Nanobody mutations against a transthyretin-like family protein from Mesorhabditis belari

Target sequence: MRIQFFIVAFLLAVQPVTTSNQAIRIAGKLLCSGKSITGRVHLKSGSNFLTRGTLKDVRTEPDGRFELSWSSRWFNWPVAEPKLSIYTDCVVKECRRESKFPLSESNFTSGTEAQLIDLGDIEIRALRWVRYCNYEKGDLT

Starting nanobody, numbered sequentially rather than by an antibody scheme: QVQLQESGGGLVQPGGSLRLSCAASGSSISDYNLGWYRQPPGKQREWVATIDDGGEKEYADSVKGRFAISRDNAKNTVYLQMNDLKPEDTAVYYCNAHSDYSRSWGQGTQVTVSS

Modelled complex:
């Protein structure tokens, strides 16, 4: 008899379920040392292993501009600790630069519609970052 | 959240030097990425320099070799030493603090480079 399934129920009791819709709409332009650069932009939510994930990702236009729109579905986890993870080749040779741009939970609106939040020019060299080497080739271009 | 206040701006002749200070309050800066931005008259704000929590520094190409960023965590302060100033360095200079979770800005200090 396998009774080990009782352990899974403990983890589910920690996470409140919400049915509120949330939406966000963001634009910006990536710069490296003041010059436009292309990259990937991931909208991420959650800080723990069970809730962490990419909500949406986009590639920039050739001029470094991007626009990202996302809204929750009824089964999505509540947004927590929202941020952009931005992957570029800015001042890095062998791997990618993963730059972090923090967002606020207040940037999300109720419902399925959001007004555009224009972040303006985003200088990658000004952001907190880590070297990121665990990627599929082509995912960051 | 950290609160930031710049000081040390002023009028200086071309080729002169100026040191900006940015005092932090409300929390320690030890875990923050700290930086300076500037907004020239009629232009968008642009990045100048960054110093991370480990002391690694990065500079915009336009100021490299002339400006030096530093931090004093014991005084909760970040500095920008500006040497060989040029008229194009005229701007409002903003201090910035950046973590994985938040970004904070100072109110700015005016730097004017004019003969």
């Amino acid at each position: 008899m396998r009774i080990q399934f009782f352990i899974v129920a403990f983890l589910l009791a920690v996470q409140p379920v919400t049915t509120s819709n949330q939406a966000i709409r963001i634009a910006g332009k990536l710069l490296c040392s003041g010059k436009s650069i292309t990259g990937r932009v991931h909208l991420k939510s959650g800080s723990n292993f069970l809730t962490r994930g990419t909500l949406k990702d986009v590639r920039t236009e050739p001029d470094g501009r991007f626009e990202l729109s996302w809204s929750s579905r009824w089964f999505n986890w509540p947004v927590a600790e929202p941020k952009l993870s931005i992957y570029t080749d800015c001042v890095v040779k062998e791997c990618r630069r993963e730059s972090k741009f923090p967002l606020s939970e207040s940037n999300f609106t109720s419902g399925t519609e959001a007004q555009l939040i224009d972040l303006g020019d985003i200088e990658i060299r000004a952001l907190r970052w880590v070297r990121y080497c665990n990627y599929e080739k082509g995912d960051l271009t | 959240q950290v609160q930031l206040q710049e000081s040390g701006g002023g009028l200086v002749q071309p080729g002169g030097s100026l040191r900006l200070s940015c005092a932090a309050s409300g929390s320690s800066i030890s875990d923050y990425n700290l930086g300076w931005y500037r907004q020239p008259p009629g232009k968008q704000r642009e990045w100048v320099a960054t110093i991370d929590d480990g002391g690694e520094k990065e500079y915009a190409d336009s100021v490299k070799g002339r400006f030096a960023i530093s931090r004093d965590n014991a005084k909760n302060t970040v500095y920008l030493q500006m040497n060989d100033l040029k008229p194009e360095d005229t701007a409002v200079y903003y201090c910035n603090a950046h973590s994985d979770y938040s970004r904070s800005w100072g109110q700015g200090t005016q730097v004017t480079v004019s003969s």

All structures and outcomes here are a model's predictions, and none was measured in a lab.

1. H98Y, in the binder's CDR3, ranked far worse than the starting design. The histidine had hydrogen-bonded to the backbone of target K100 and lain against P102 and L127. The mutant could not be docked reliably, so a poor fit for the larger ring in this setting is only a guess.

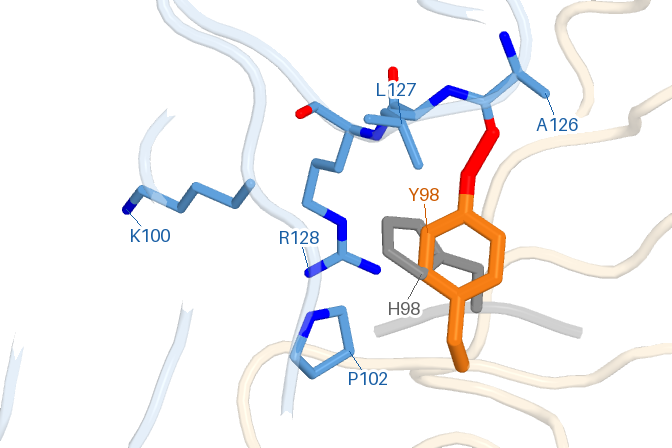
H98Y near target K100, P102, A126, L127 and R128, with the old side chain in gray, the new one in orange and target residues in blue. Each close-up shows one of several predicted models, with close polar atoms joined by dashes; the text goes by what most predictions agree on, which may be fewer bonds.

2. D31Y, in CDR1, left the ranking essentially unchanged and was not kept. Both residues hydrogen-bonded to target R128 through their own backbone, which probably explains why the side chain mattered so little.

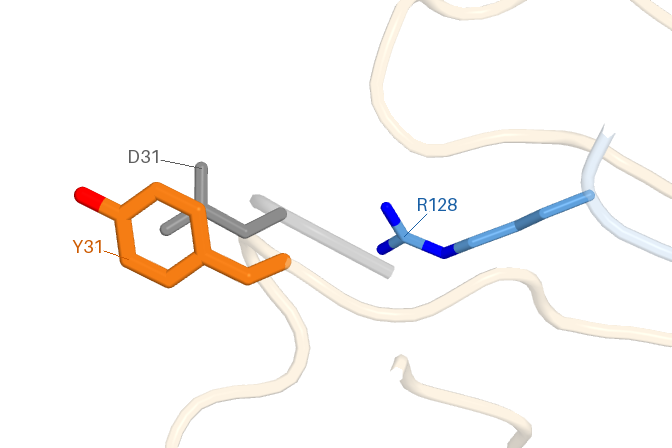
D31Y beside target R128.

3. E58S, in CDR2, ranked far better and became the best design so far. The glutamate had formed salt bridges with target R97 and R125, whereas serine only grazed R125. Elsewhere, binder N33 gained a hydrogen bond to the target's L127 backbone and framework W47 reached target S33, while binder H98 lost its contacts with K100 and P102. The shorter side chain may have let the nanobody settle in a way that outweighed the lost charge pairing.

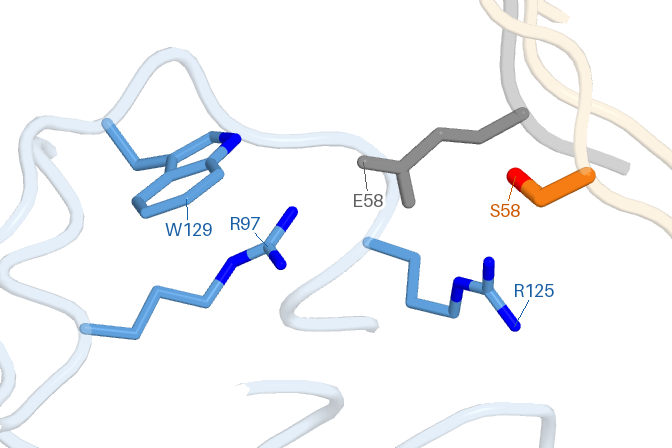
E58S with target R97, R125 and W129.

4. R103P, in CDR3, was computed to be strongly unfavorable. The arginine had rested on target F101 and P102 and hydrogen-bonded to the P102 backbone; proline retained only the packing against P102. Proline restricts the backbone and cannot donate a hydrogen bond, either of which could have hurt the loop.

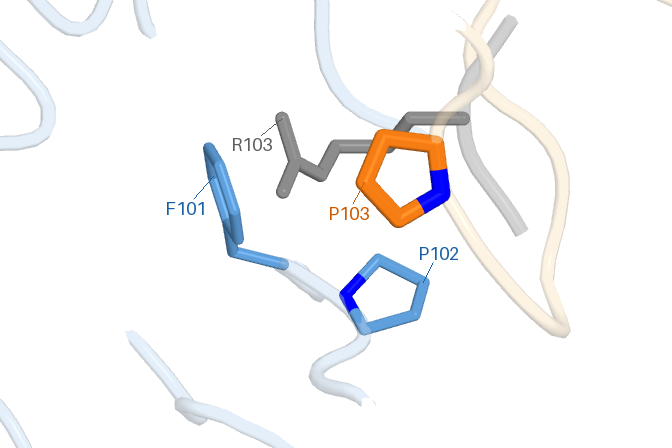
R103P next to target F101 and P102.

5. D100I, also in CDR3, ranked far below the best design so far. The aspartate had paired with the positive charges of target K100 and R128, and the mutant had no trustworthy pose. A branched hydrocarbon would plausibly be a poor neighbor for these basic side chains.

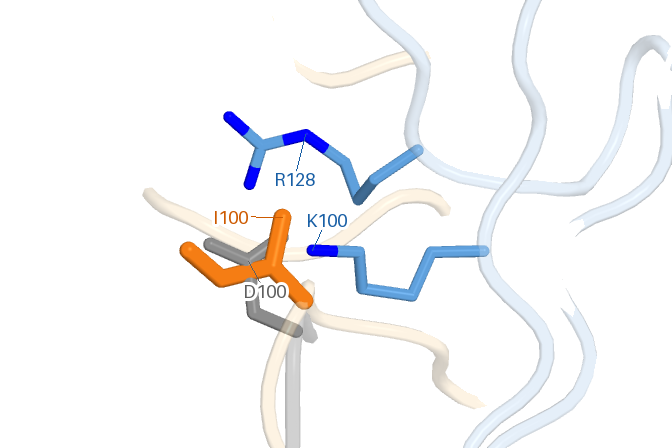
D100I with target K100 and R128.

6. R103Y ranked better and was carried forward alongside E58S. Tyrosine gave up arginine's hydrogen bond but extended the packing from target F101 and P102 to L127. Binder H98 gained hydrogen bonds to the target backbone at K100 and R128, although binder D100 lost its salt bridges. An uncharged residue may suit this nonpolar patch bordered by positive charges.

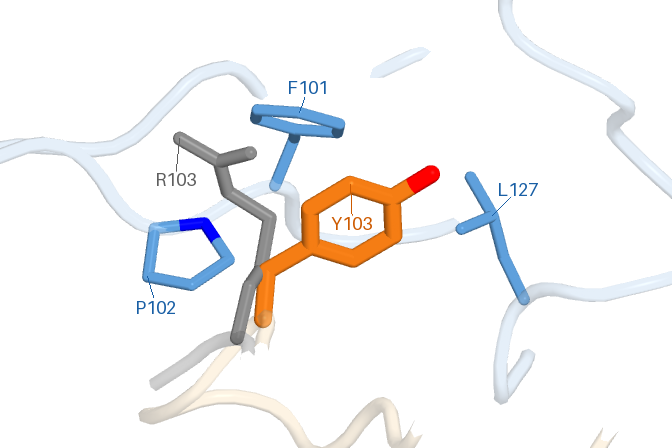
R103Y against target F101, P102 and L127.

7. H98Y, now on the E58S/R103Y background, again ranked far worse. Tyrosine kept the hydrogen bond to the target's K100 backbone and packed more widely, adding K100, P102 and A126, but lost the bond to the R128 backbone. Binder N33 also lost its hold on target L127 and R128, suggesting that accommodating the ring here disturbed nearby interactions.

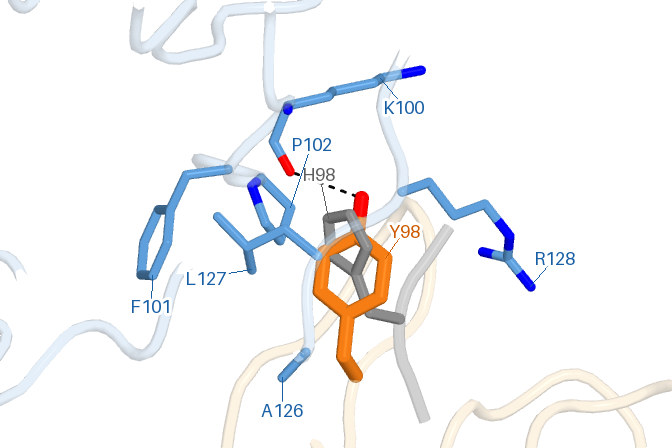
H98Y among target K100, F101, P102, A126, L127 and R128.

8. S102I, in CDR3, was computed to be highly unfavorable. Serine and isoleucine both only brushed target P102, so the contacts offered no explanation. The bulkier, branched side chain may have altered the loop's preferred shape.

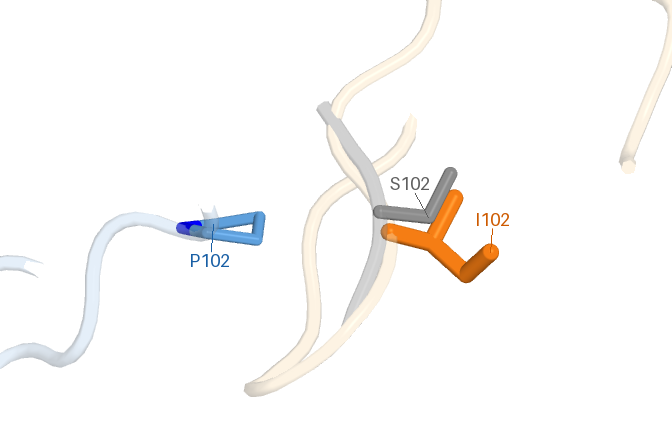
S102I near target P102.

9. S58Q/S99N, spanning CDR2 and CDR3, ranked far worse. Glutamine lay against target R125 and hydrogen-bonded to it, while position 99 remained at the fringe of the interface, near target P102 and R128. Binder N33 lost its hydrogen bond to the L127 backbone, which may have mattered more than the new bond. Neither mutation was tested alone, so the loss could not be assigned to one.

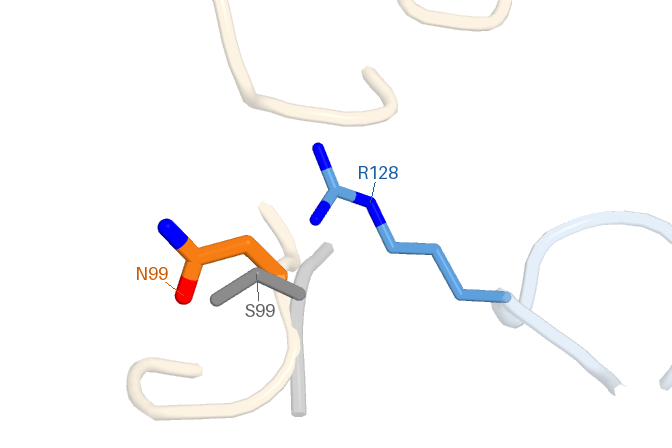
S99N, from the S58Q/S99N mutant, near target R128.

10. With N33T, in CDR1, the design ranked far worse. Threonine still touched target R128 but lacked asparagine's hydrogen bond to the L127 backbone, perhaps because its hydroxyl could not reach as far as the amide. A regained salt bridge between binder D100 and R128 did not compensate.

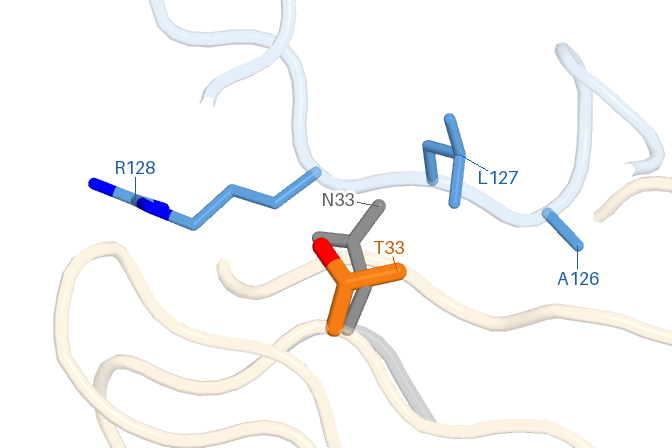
N33T with target A126, L127 and R128.

11. N33E was likewise computed to be strongly unfavorable, and its placement on the target was too uncertain to read contacts from. Glutamate might seem a natural partner for target R128, but its charged side chain cannot donate a hydrogen bond as asparagine's amide can.

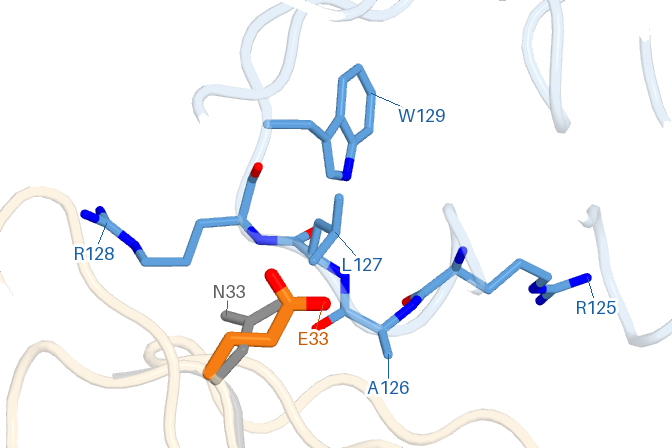
N33E, laid onto the earlier design's pose, with target R125, A126, L127, R128 and W129.

12. N33Y ranked worse, though by less than the previous two mutants. The ring lay against target L127 and R128 without making the backbone hydrogen bond. That packing may have offset part of the loss.

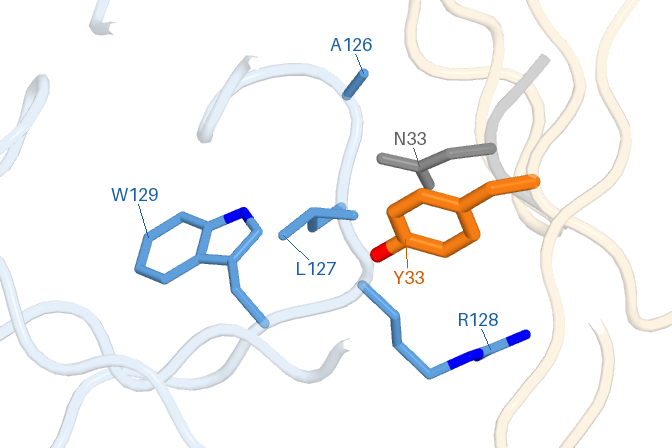
N33Y beside target A126, L127, R128 and W129.

13. D53F/Y103F was computed to be unfavorable. In CDR2, a salt bridge to target R128 gave way to simple packing, while binder F103 covered target F101, P102 and L127 just as tyrosine had. The missing salt bridge was the likelier cause, but the mutations were not separated.

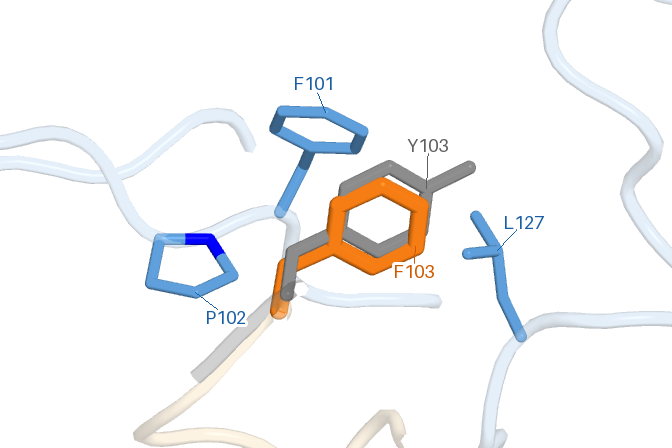
Y103F, from the D53F/Y103F mutant, against target F101, P102 and L127.

14. N33I/S99D ranked below the best design so far. Isoleucine packed against target R128 but could not hydrogen-bond to L127, and the new aspartate made only glancing contact with target P102. Binder H98 also lost its hydrogen bonds to the target backbone. The result fitted the other replacements of N33, although S99D may have contributed.

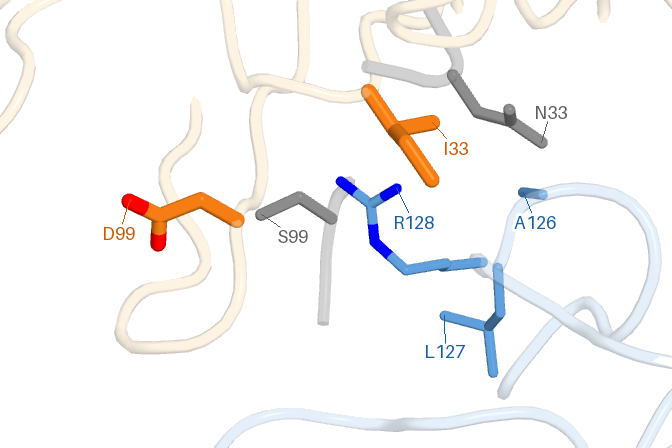
N33I/S99D with target A126, L127 and R128.

15. Y103N was computed to be about neutral, and tyrosine stayed. Asparagine touched target P102 but no longer F101 or L127. The ring's packing therefore seemed dispensable, and the earlier gain from R103Y may have owed more to removing arginine from beside a positively charged surface.

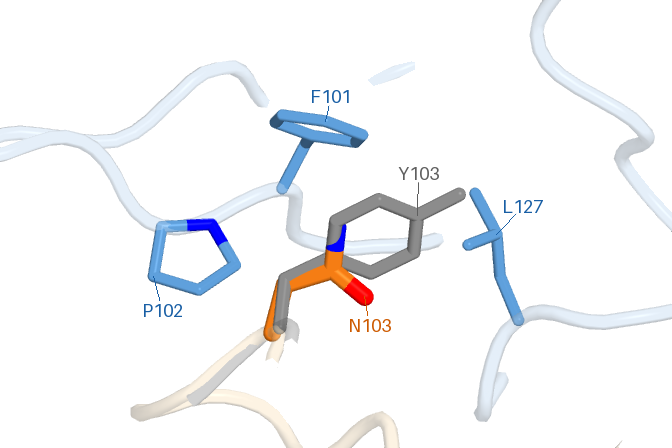
Y103N near target F101, P102 and L127.

16. H98Y/Y101T, both in CDR3, ranked better and became the best design so far. Y98 traded histidine's hydrogen bonds to the target backbone for packing on F101, A126 and L127, while T101 only skimmed target P102 and L103. Binder S58 gained a hydrogen bond to target R125, and binder D100 recovered its salt bridge with R128. Since H98Y alone had ranked far worse on this same background, Y101T changed how it was tolerated, perhaps by letting the loop seat the ring differently. Y101T was never tested by itself.

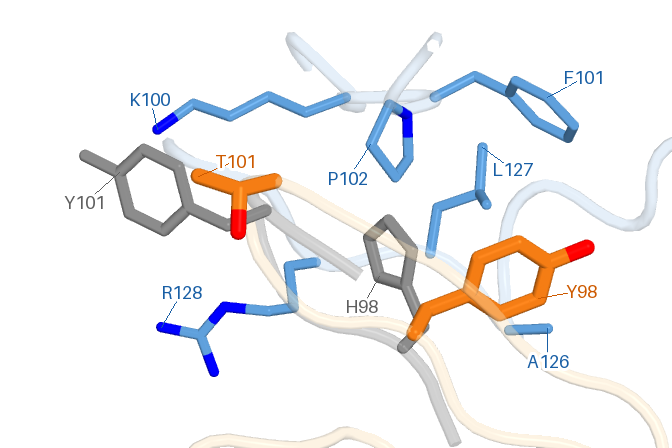
H98Y/Y101T with target K100, F101, P102, A126, L127 and R128.

17. T101N ranked far worse and was dropped. Asparagine made the same faint contacts with target P102 and L103, and framework W47 lost its packing on target R125. The local contacts did not account for so large a fall; threonine's branched side chain may have helped shape CDR3.

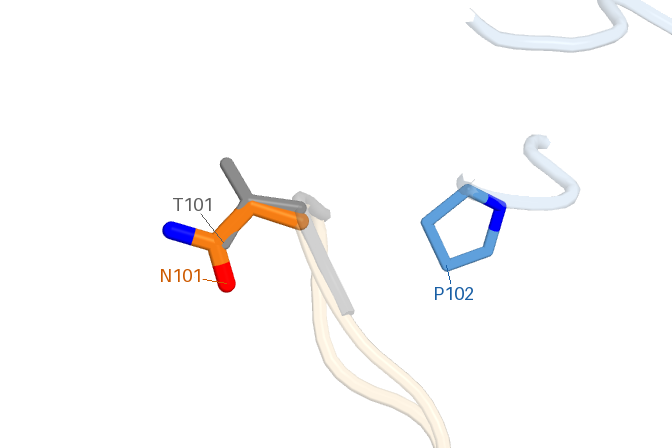
T101N near target P102.

The best design overall was the mutant from trial 16, carrying E58S/H98Y/Y101T/R103Y. It ranked far better than the starting design, and its interface was predicted with confidence.

Final sequence: QVQLQESGGGLVQPGGSLRLSCAASGSSISDYNLGWYRQPPGKQREWVATIDDGGEKSYADSVKGRFAISRDNAKNTVYLQMNDLKPEDTAVYYCNAYSDTSYSWGQGTQVTVSS

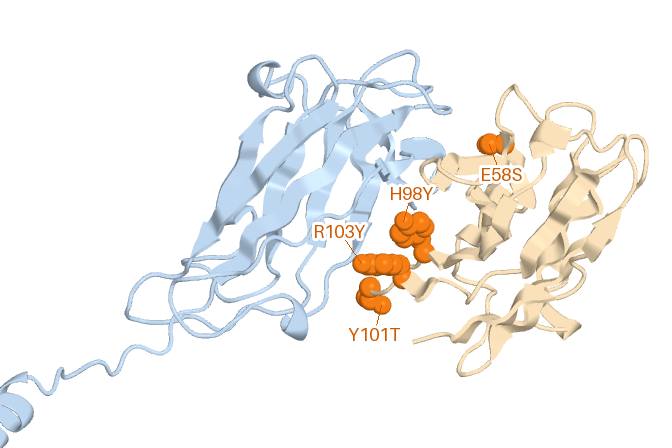
The final complex, with the target in pale blue, the binder in pale orange and the side chains that differ from the start as orange spheres.

The predictions favored a binder that engaged the target from R125 to R128 with polar groups and covered the nonpolar surface around F101, P102 and L127. Asparagine at binder position 33, hydrogen-bonding to the A126 and L127 backbone, outranked every replacement. Aspartates at binder positions 53 and 100 paired with target R128, with firmer evidence for 100, and the backbone of binder D31 added a hydrogen bond. A small serine was preferred at 58, facing target R125, while framework W47 packed against target S33, E123 and R125.

In CDR3, the predictions favored tyrosine at 98 only together with threonine at 101, and either tyrosine or asparagine at 103. They argued against proline at 103, isoleucine at 100 or 102, asparagine at 101 and a return to glutamate at 58. Additional contacts did not reliably improve the ranking, and loop positions that scarcely met the target still needed care.